Designing a minibinder against an Oscillospiraceae PHP domain-containing protein

Target sequence: MEREIDAYSYQCGVMDAFCEMVHAGVKRIALSHPCPTREERDSYLPVAEELCRKYGVRCFLENGGLVTDLFPRALNEGSYNLVFYRREEDIAAYRAIGEEKARLLAGGAYRGAARERLAVDFGRLLGYREDDIARLLAENGDREP

Starting binder sequence: MLTKEQKKELAEGIGILQVLLFAKTGDGKDKIDEEKLDKIFKRRKKELKRLINKFGAEEYSGVDFDDEDDLKDLFKRIT

Every structure and binding outcome here comes from computation, not from experiment.

1. Does G15Y+Q18L improve the binder's recognition of the target? No, predicted recognition is far worse, and the starting design remains the baseline. In the binder's first helix, G15 lies lightly against target Y10, G13 and V14, while Q18 rests on Y10. The candidate has no reliable bound structure. A tyrosine probably cannot fit where glycine sat, though the two swaps are not separated here.

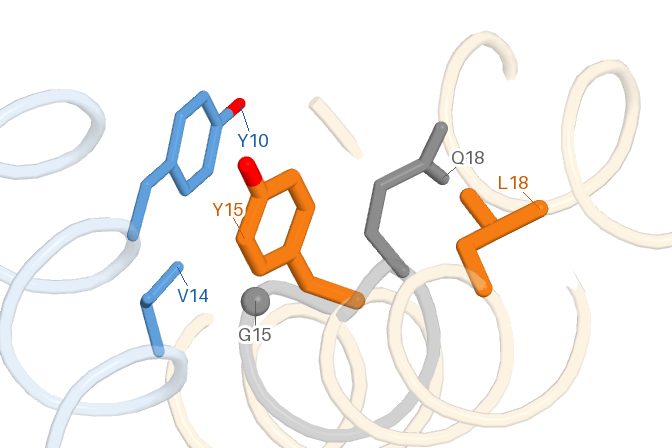
G15Y+Q18L is shown beside target Y10 and V14, with old side chains in gray, new ones in orange and target residues in blue. The close-ups each come from a single predicted structure, whose polar contacts are dashed; the text counts only contacts that most of the models share.

2. What happens to binding with G28F+F75M? It is predicted to stay put, so neither swap is kept. Binder loop residue G28 grazes target Y128, R129 and D132, and the much larger phenylalanine only brushes R129. In the third helix, methionine at 75 keeps the contact with target Y10 and trades D6 for I5, apparently an even exchange.

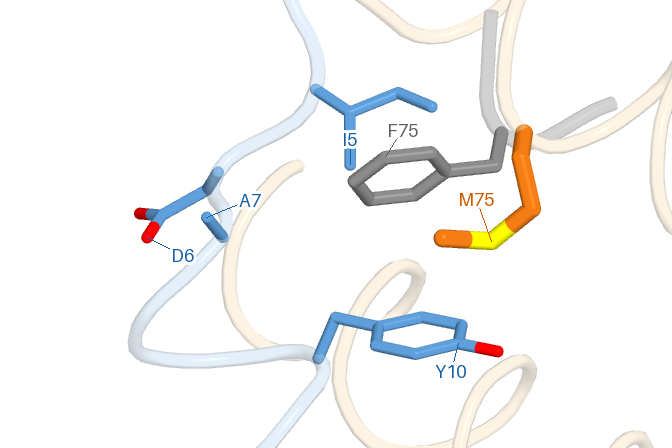
F75M is shown with target I5, D6, A7 and Y10.

3. Would L37M make a stronger or weaker binder? Neither; predicted binding is comparable, and the baseline stands. L37, in the binder's second helix, sits against target M21. The longer, more flexible methionine keeps that contact and reaches target V26 as well. Either hydrophobic side chain seems to serve this nonpolar patch.

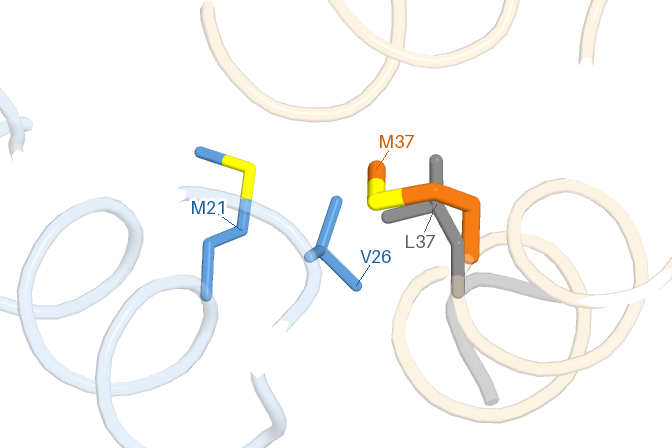
L37M is shown with target M21 and V26.

4. Is I78H+T79N beneficial, detrimental or neutral? Neutral in the prediction, and the swaps are dropped. At the binder's C-terminal end, I78 skims target D6 and T79 leans on it, whereas neither replacement holds a steady contact. New contacts appear elsewhere, including binder A11 with target S9, so the loss may be either unimportant or offset.

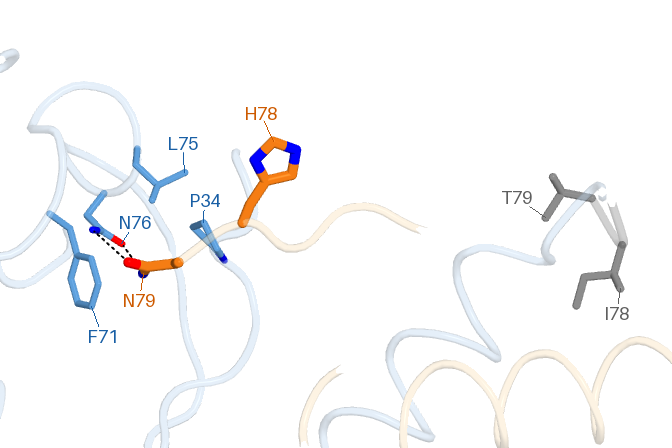
I78H+T79N is shown with target P34, F71, L75 and N76, with the old binder laid onto the new pose.

5. Does E12L+I40R confer better recognition? No, modelled recognition worsens greatly, and the baseline holds. Leucine at 12 removes a negative charge near target D16 and settles against S9 and G13. Arginine at 40 keeps isoleucine's contact with target E20 and adds a salt bridge. Both look favorable locally, but binder K36 loses its hydrogen bond to the target A24 backbone, and L37 leaves target M21. This suggests that the pair disturbs the seating of the second helix.

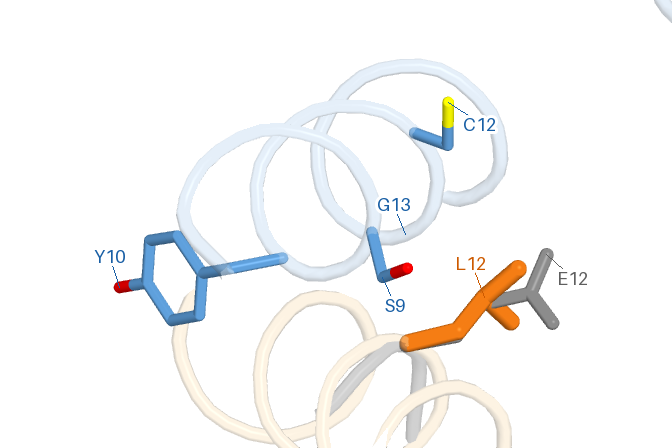
E12L is shown with target S9, Y10, C12 and G13.

6. What happens to binding in the Q18K+D30P candidate? It is predicted to go up, and this becomes the baseline. Lysine at 18 lies against target Y10, as glutamine did. In the binder's loop, D30 had no lasting contact, while proline meets target V26. Binder A11 and V19 also gain contacts with target S9 and A17, respectively, although F75 leaves target Y10. Proline restricts the backbone and may steady the loop, but either swap could be responsible.

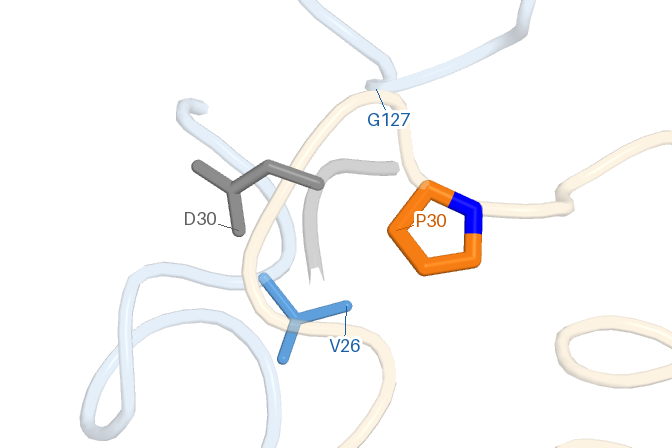
D30P is shown with target V26 and G127, with the old binder laid onto the new pose.

7. With I16T+R44P, is the binder stronger or weaker? Much weaker, by prediction, so the baseline stays. Threonine replaces I16's packing against target G13 and D16 with a hydrogen bond to the G13 backbone. Binder R44 formed salt bridges with target D16 and E20 and a hydrogen bond to Y55, while proline merely grazes E20. The neighboring R43 loses its bridge to E20 too. Lost charge pairing and a proline strain on the second helix are plausible causes, though I16T may contribute.

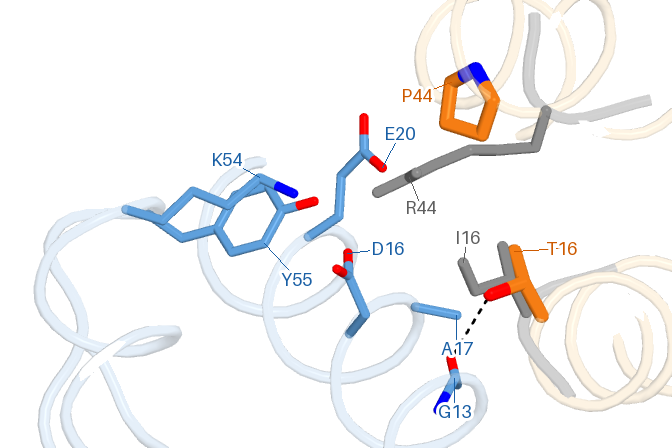
I16T+R44P is shown with target G13, D16, A17, E20, K54 and Y55.

8. Which describes D27L: beneficial, detrimental or neutral? Detrimental to predicted binding, and it is not kept. In the current baseline, binder loop residue D27 forms a salt bridge with target R135. Leucine touches target D132, R135 and L136, but cannot pair with a charge. On this largely charged surface, the salt bridge appears to be worth more than the added packing.

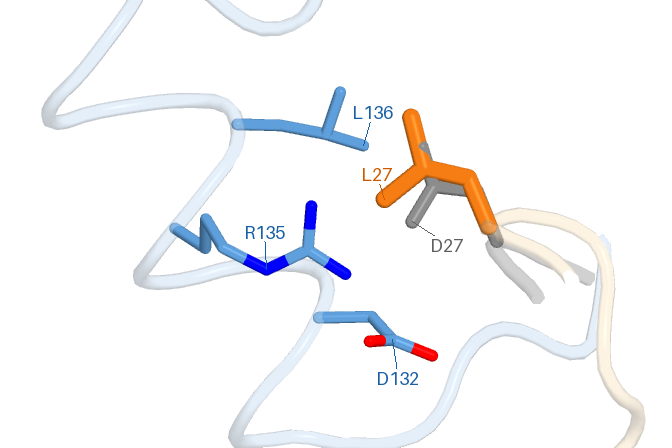
D27L is shown with target D132, R135 and L136.

9. Does L20V+P30A improve recognition? No, computed recognition falls sharply, leaving the baseline in place. Binder L20 spans target A17 and M21, and the shorter valine reaches only M21. Alanine at 30 lies against target Y128 and D132, where proline met V26. Thinner hydrophobic packing and a looser loop could each matter, and this candidate cannot tell them apart.

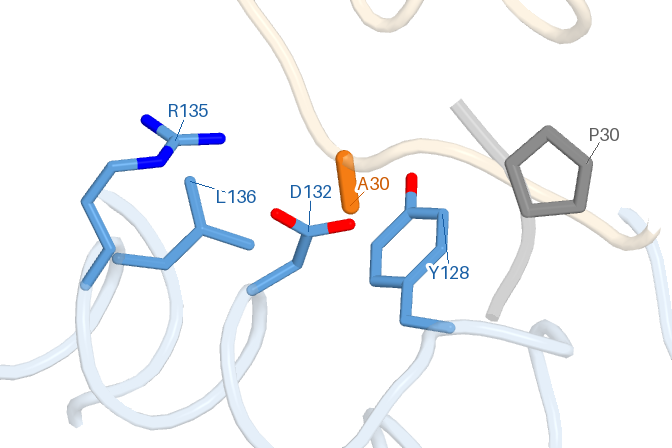
P30A is shown with target Y128, D132, R135 and L136, with the old binder laid onto the new pose.

10. What does E12A do to binding? Predicted binding goes down, so E12 stays. This first-helix glutamate presses against target G13, close to the like-charged D16. Alanine removes the possible repulsion but only skims target S9, Y10 and G13. The lost packing may outweigh the relief, although the earlier candidate containing E12L shows that packing here is no guarantee of a good result.

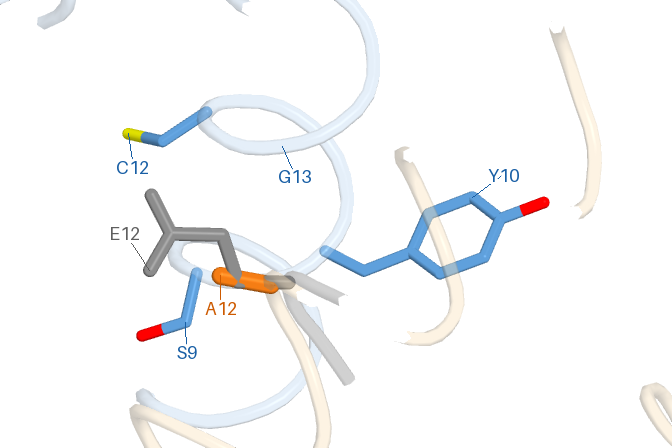
E12A is shown with target S9, Y10, C12 and G13.

11. Would V19T give a stronger or weaker binder? Neither; it is expected to bind about as before, and valine stays. Binder V19 nestles among target V14, A17 and F18. Threonine has nearly the same branched shape and keeps those contacts, which suggests that this hydrophobic spot accepts a hydroxyl when the fit is preserved.

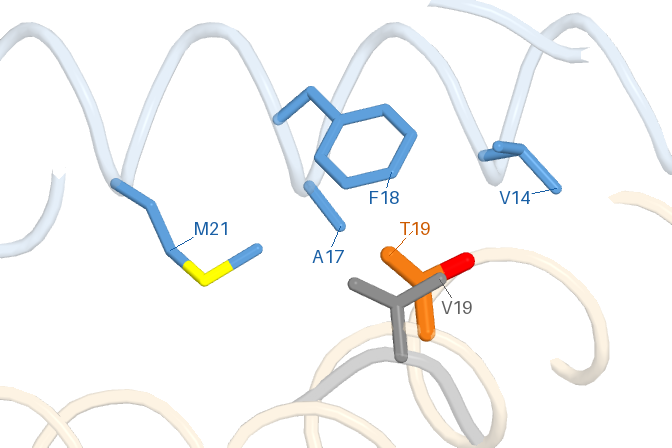
V19T is shown with target V14, A17, F18 and M21.

12. Is V19T+I78V beneficial, detrimental or neutral? Neutral, as modelled, and the baseline is unchanged. Threonine again sits among target V14, A17 and F18. In the baseline's third helix, I78 rests against target R3 and I5, and valine reaches both. The extra carbon of isoleucine therefore seems dispensable.

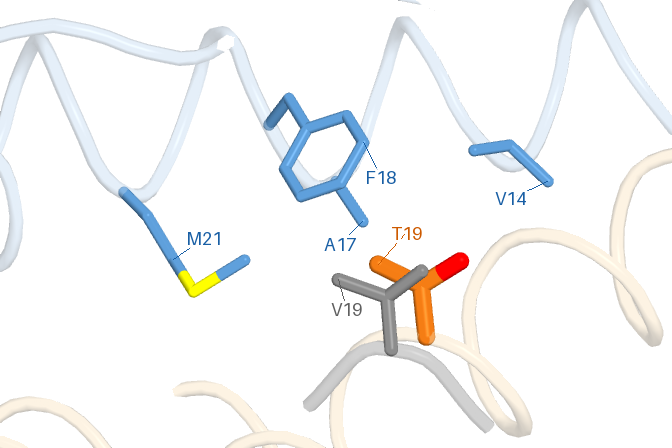
The V19T swap of this pair is shown with target V14, A17, F18 and M21.

13. Does I14W improve recognition of the target? No; predicted recognition is essentially unaffected, and the swap is dropped. I14, in the binder's first helix, contacts target I5 and Y10, while tryptophan contacts only Y10. There seems to be room for a large ring here, but it finds no additional partner.

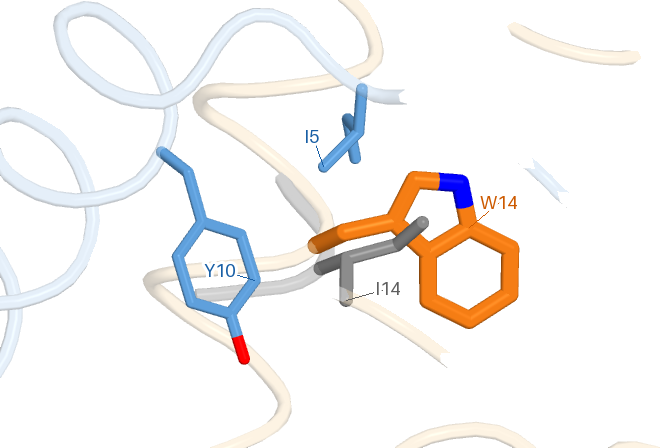
I14W is shown with target I5 and Y10.

14. What happens to binding with I16L+D27K? It is predicted to drop steeply, and the baseline stands. Leucine at 16 keeps the contacts with target G13 and D16 and adds A17. Lysine at binder position 27 gives up the salt bridge to target R135 and finds no stable partner. Reversing the charge near an arginine is a likely cause, consistent with D27L, but a cost from I16L cannot be excluded.

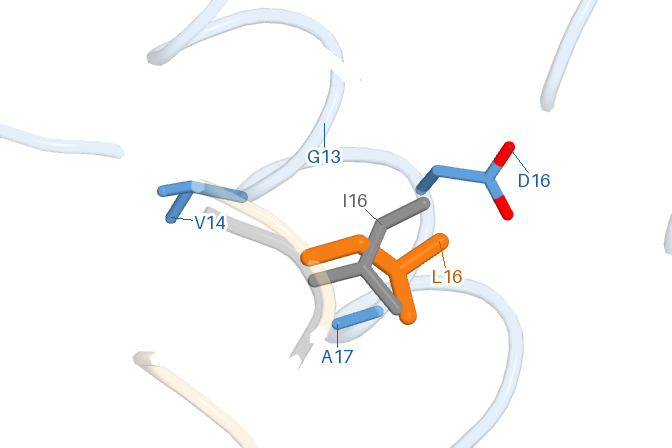
I16L is shown with target G13, V14, D16 and A17.

15. Does K18M+K31L make the binder stronger or weaker? Weaker, by prediction, and neither swap is carried forward. Methionine at 18 lies on target Y10 just as lysine did. Binder loop residue K31 only brushes target residues G127 to E130, whereas leucine fits against Y128 and R129. These local contacts do not explain the decline, though others are lost, including binder A11 with target S9.

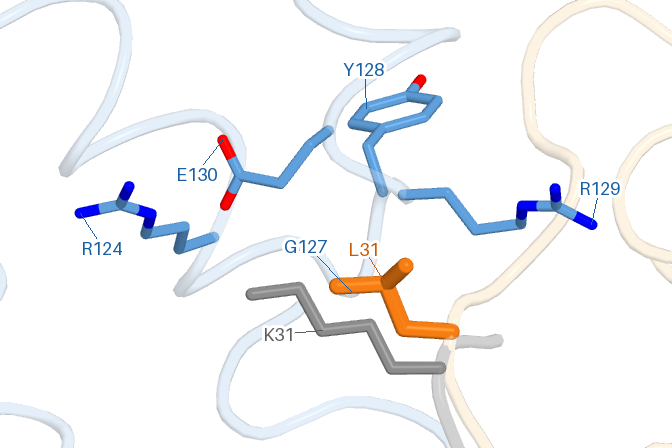
K31L is shown with target R124, G127, Y128, R129 and E130.

16. Would you call R43D+Y60V beneficial, detrimental or neutral? Strongly detrimental in the prediction, so the baseline holds. Binder R43 forms a salt bridge with target E20, while aspartate makes no steady contact and brings a negative charge toward an acidic patch. Binder loop residue Y60 has only glancing contact with target R3 and I5, which valine loses. The broken bridge is the likelier cause, although it is not tested alone.

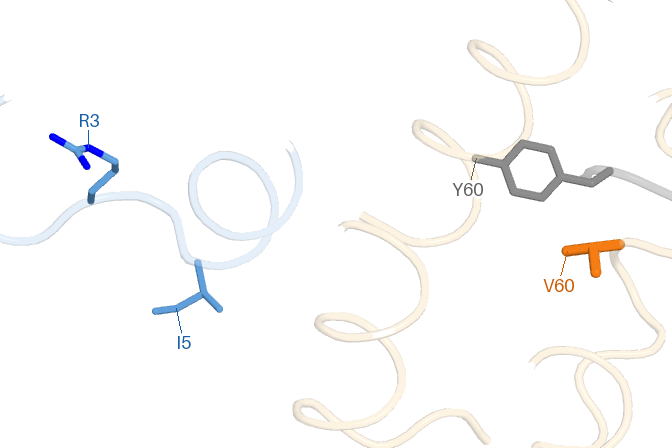
Y60V is shown with target R3 and I5.

17. Does G15L confer better recognition? No, predicted recognition is far worse, and glycine stays. Binder G15 faces target Y10, G13 and V14, and with leucine there the complex has no dependable arrangement. This echoes the candidate containing G15Y, now with a single swap. The binder and target helices probably approach too closely to admit a bulky side chain.

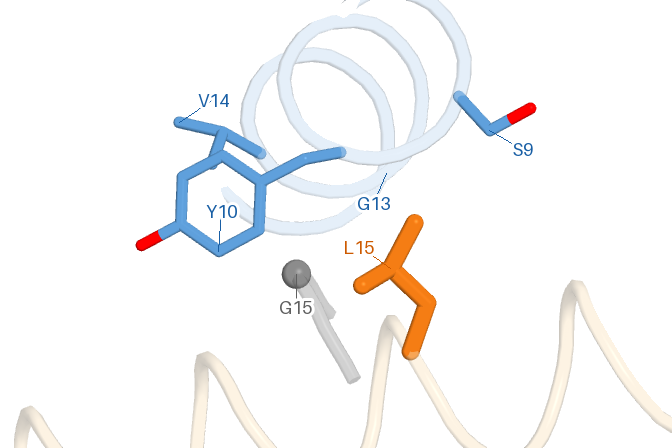
G15L is shown with target S9, Y10, G13 and V14.

18. What happens to binding in the A23I candidate? It is expected to go down, and the swap is not kept. A23, in the binder's first helix, just reaches target M21, while isoleucine presses against both F18 and M21. The added contact does not explain the result. Crowding, or isoleucine's lower preference for helices, may be the cost.

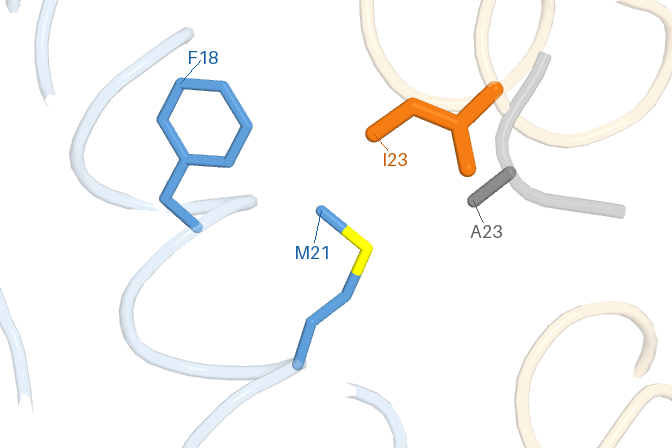
A23I is shown with target F18 and M21.

19. Would L74Y make a stronger or weaker binder? Stronger, by prediction, and it becomes the baseline. Third-helix L74 rests on target R3, yet tyrosine has no steady target contact. Elsewhere, binder K18 gains a hydrogen bond to target Y10, and binder K29 and P30 meet target F71 and L136, respectively. Binder R77 loses its contacts with target M1 and R3, including a like-charge approach to R3. The benefit seems indirect, perhaps from a shift in how the binder sits.

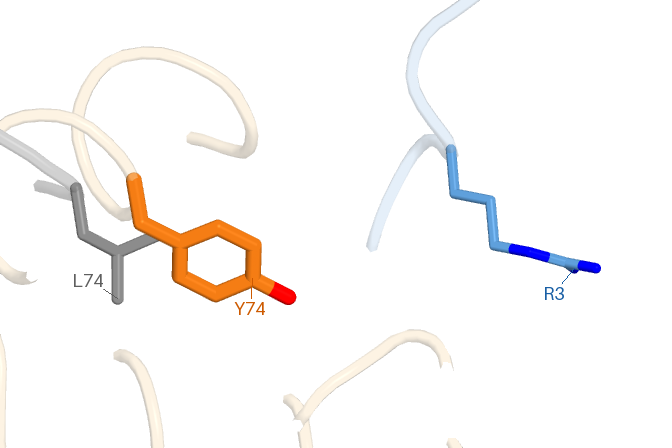
L74Y is shown with target R3.

The best design overall carries Q18K+D30P+L74Y. It is predicted to bind far better than the start, and its interface is modelled with confidence.

Final binder sequence: MLTKEQKKELAEGIGILKVLLFAKTGDGKPKIDEEKLDKIFKRRKKELKRLINKFGAEEYSGVDFDDEDDLKDYFKRIT

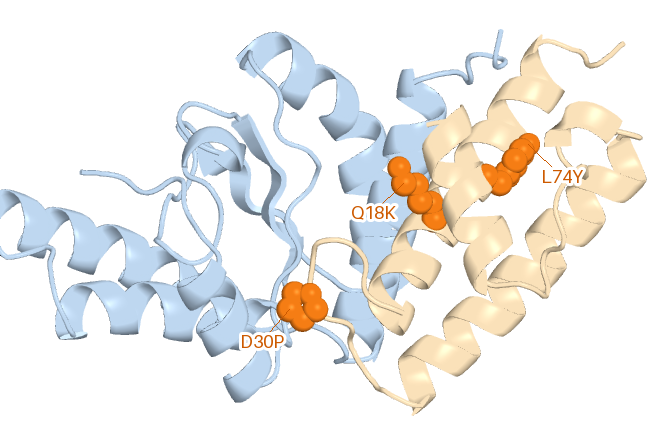
The whole final complex is shown with the target in pale blue, the binder in pale orange and side chains that differ from the start as orange spheres.

The predictions favor a binder whose first helix lies close along the target helix from S9 to M21. That fit calls for glycine at binder position 15 and a small residue at 23. Binder I16 and L20 supply hydrophobic packing and are best retained, although each is changed only alongside another swap. Position 19 accepts valine or threonine, position 14 accepts isoleucine or tryptophan, and glutamate does better than alanine at 12 despite the nearby target D16.

Around that helix, the predictions favor matched charges: arginines at binder positions 43 and 44 for the acidic patch of target D16 and E20, and aspartate at 27 for target R135. Leucine or methionine at binder position 37 covers target M21. Lysine at 18 and proline at 30 are favored as a pair, and tyrosine at 74 helps without a steady contact of its own. The changes to avoid are bulk where the helices meet, proline within the second helix, and removing or reversing the charges that form salt bridges, even when the replacement touches more of the target.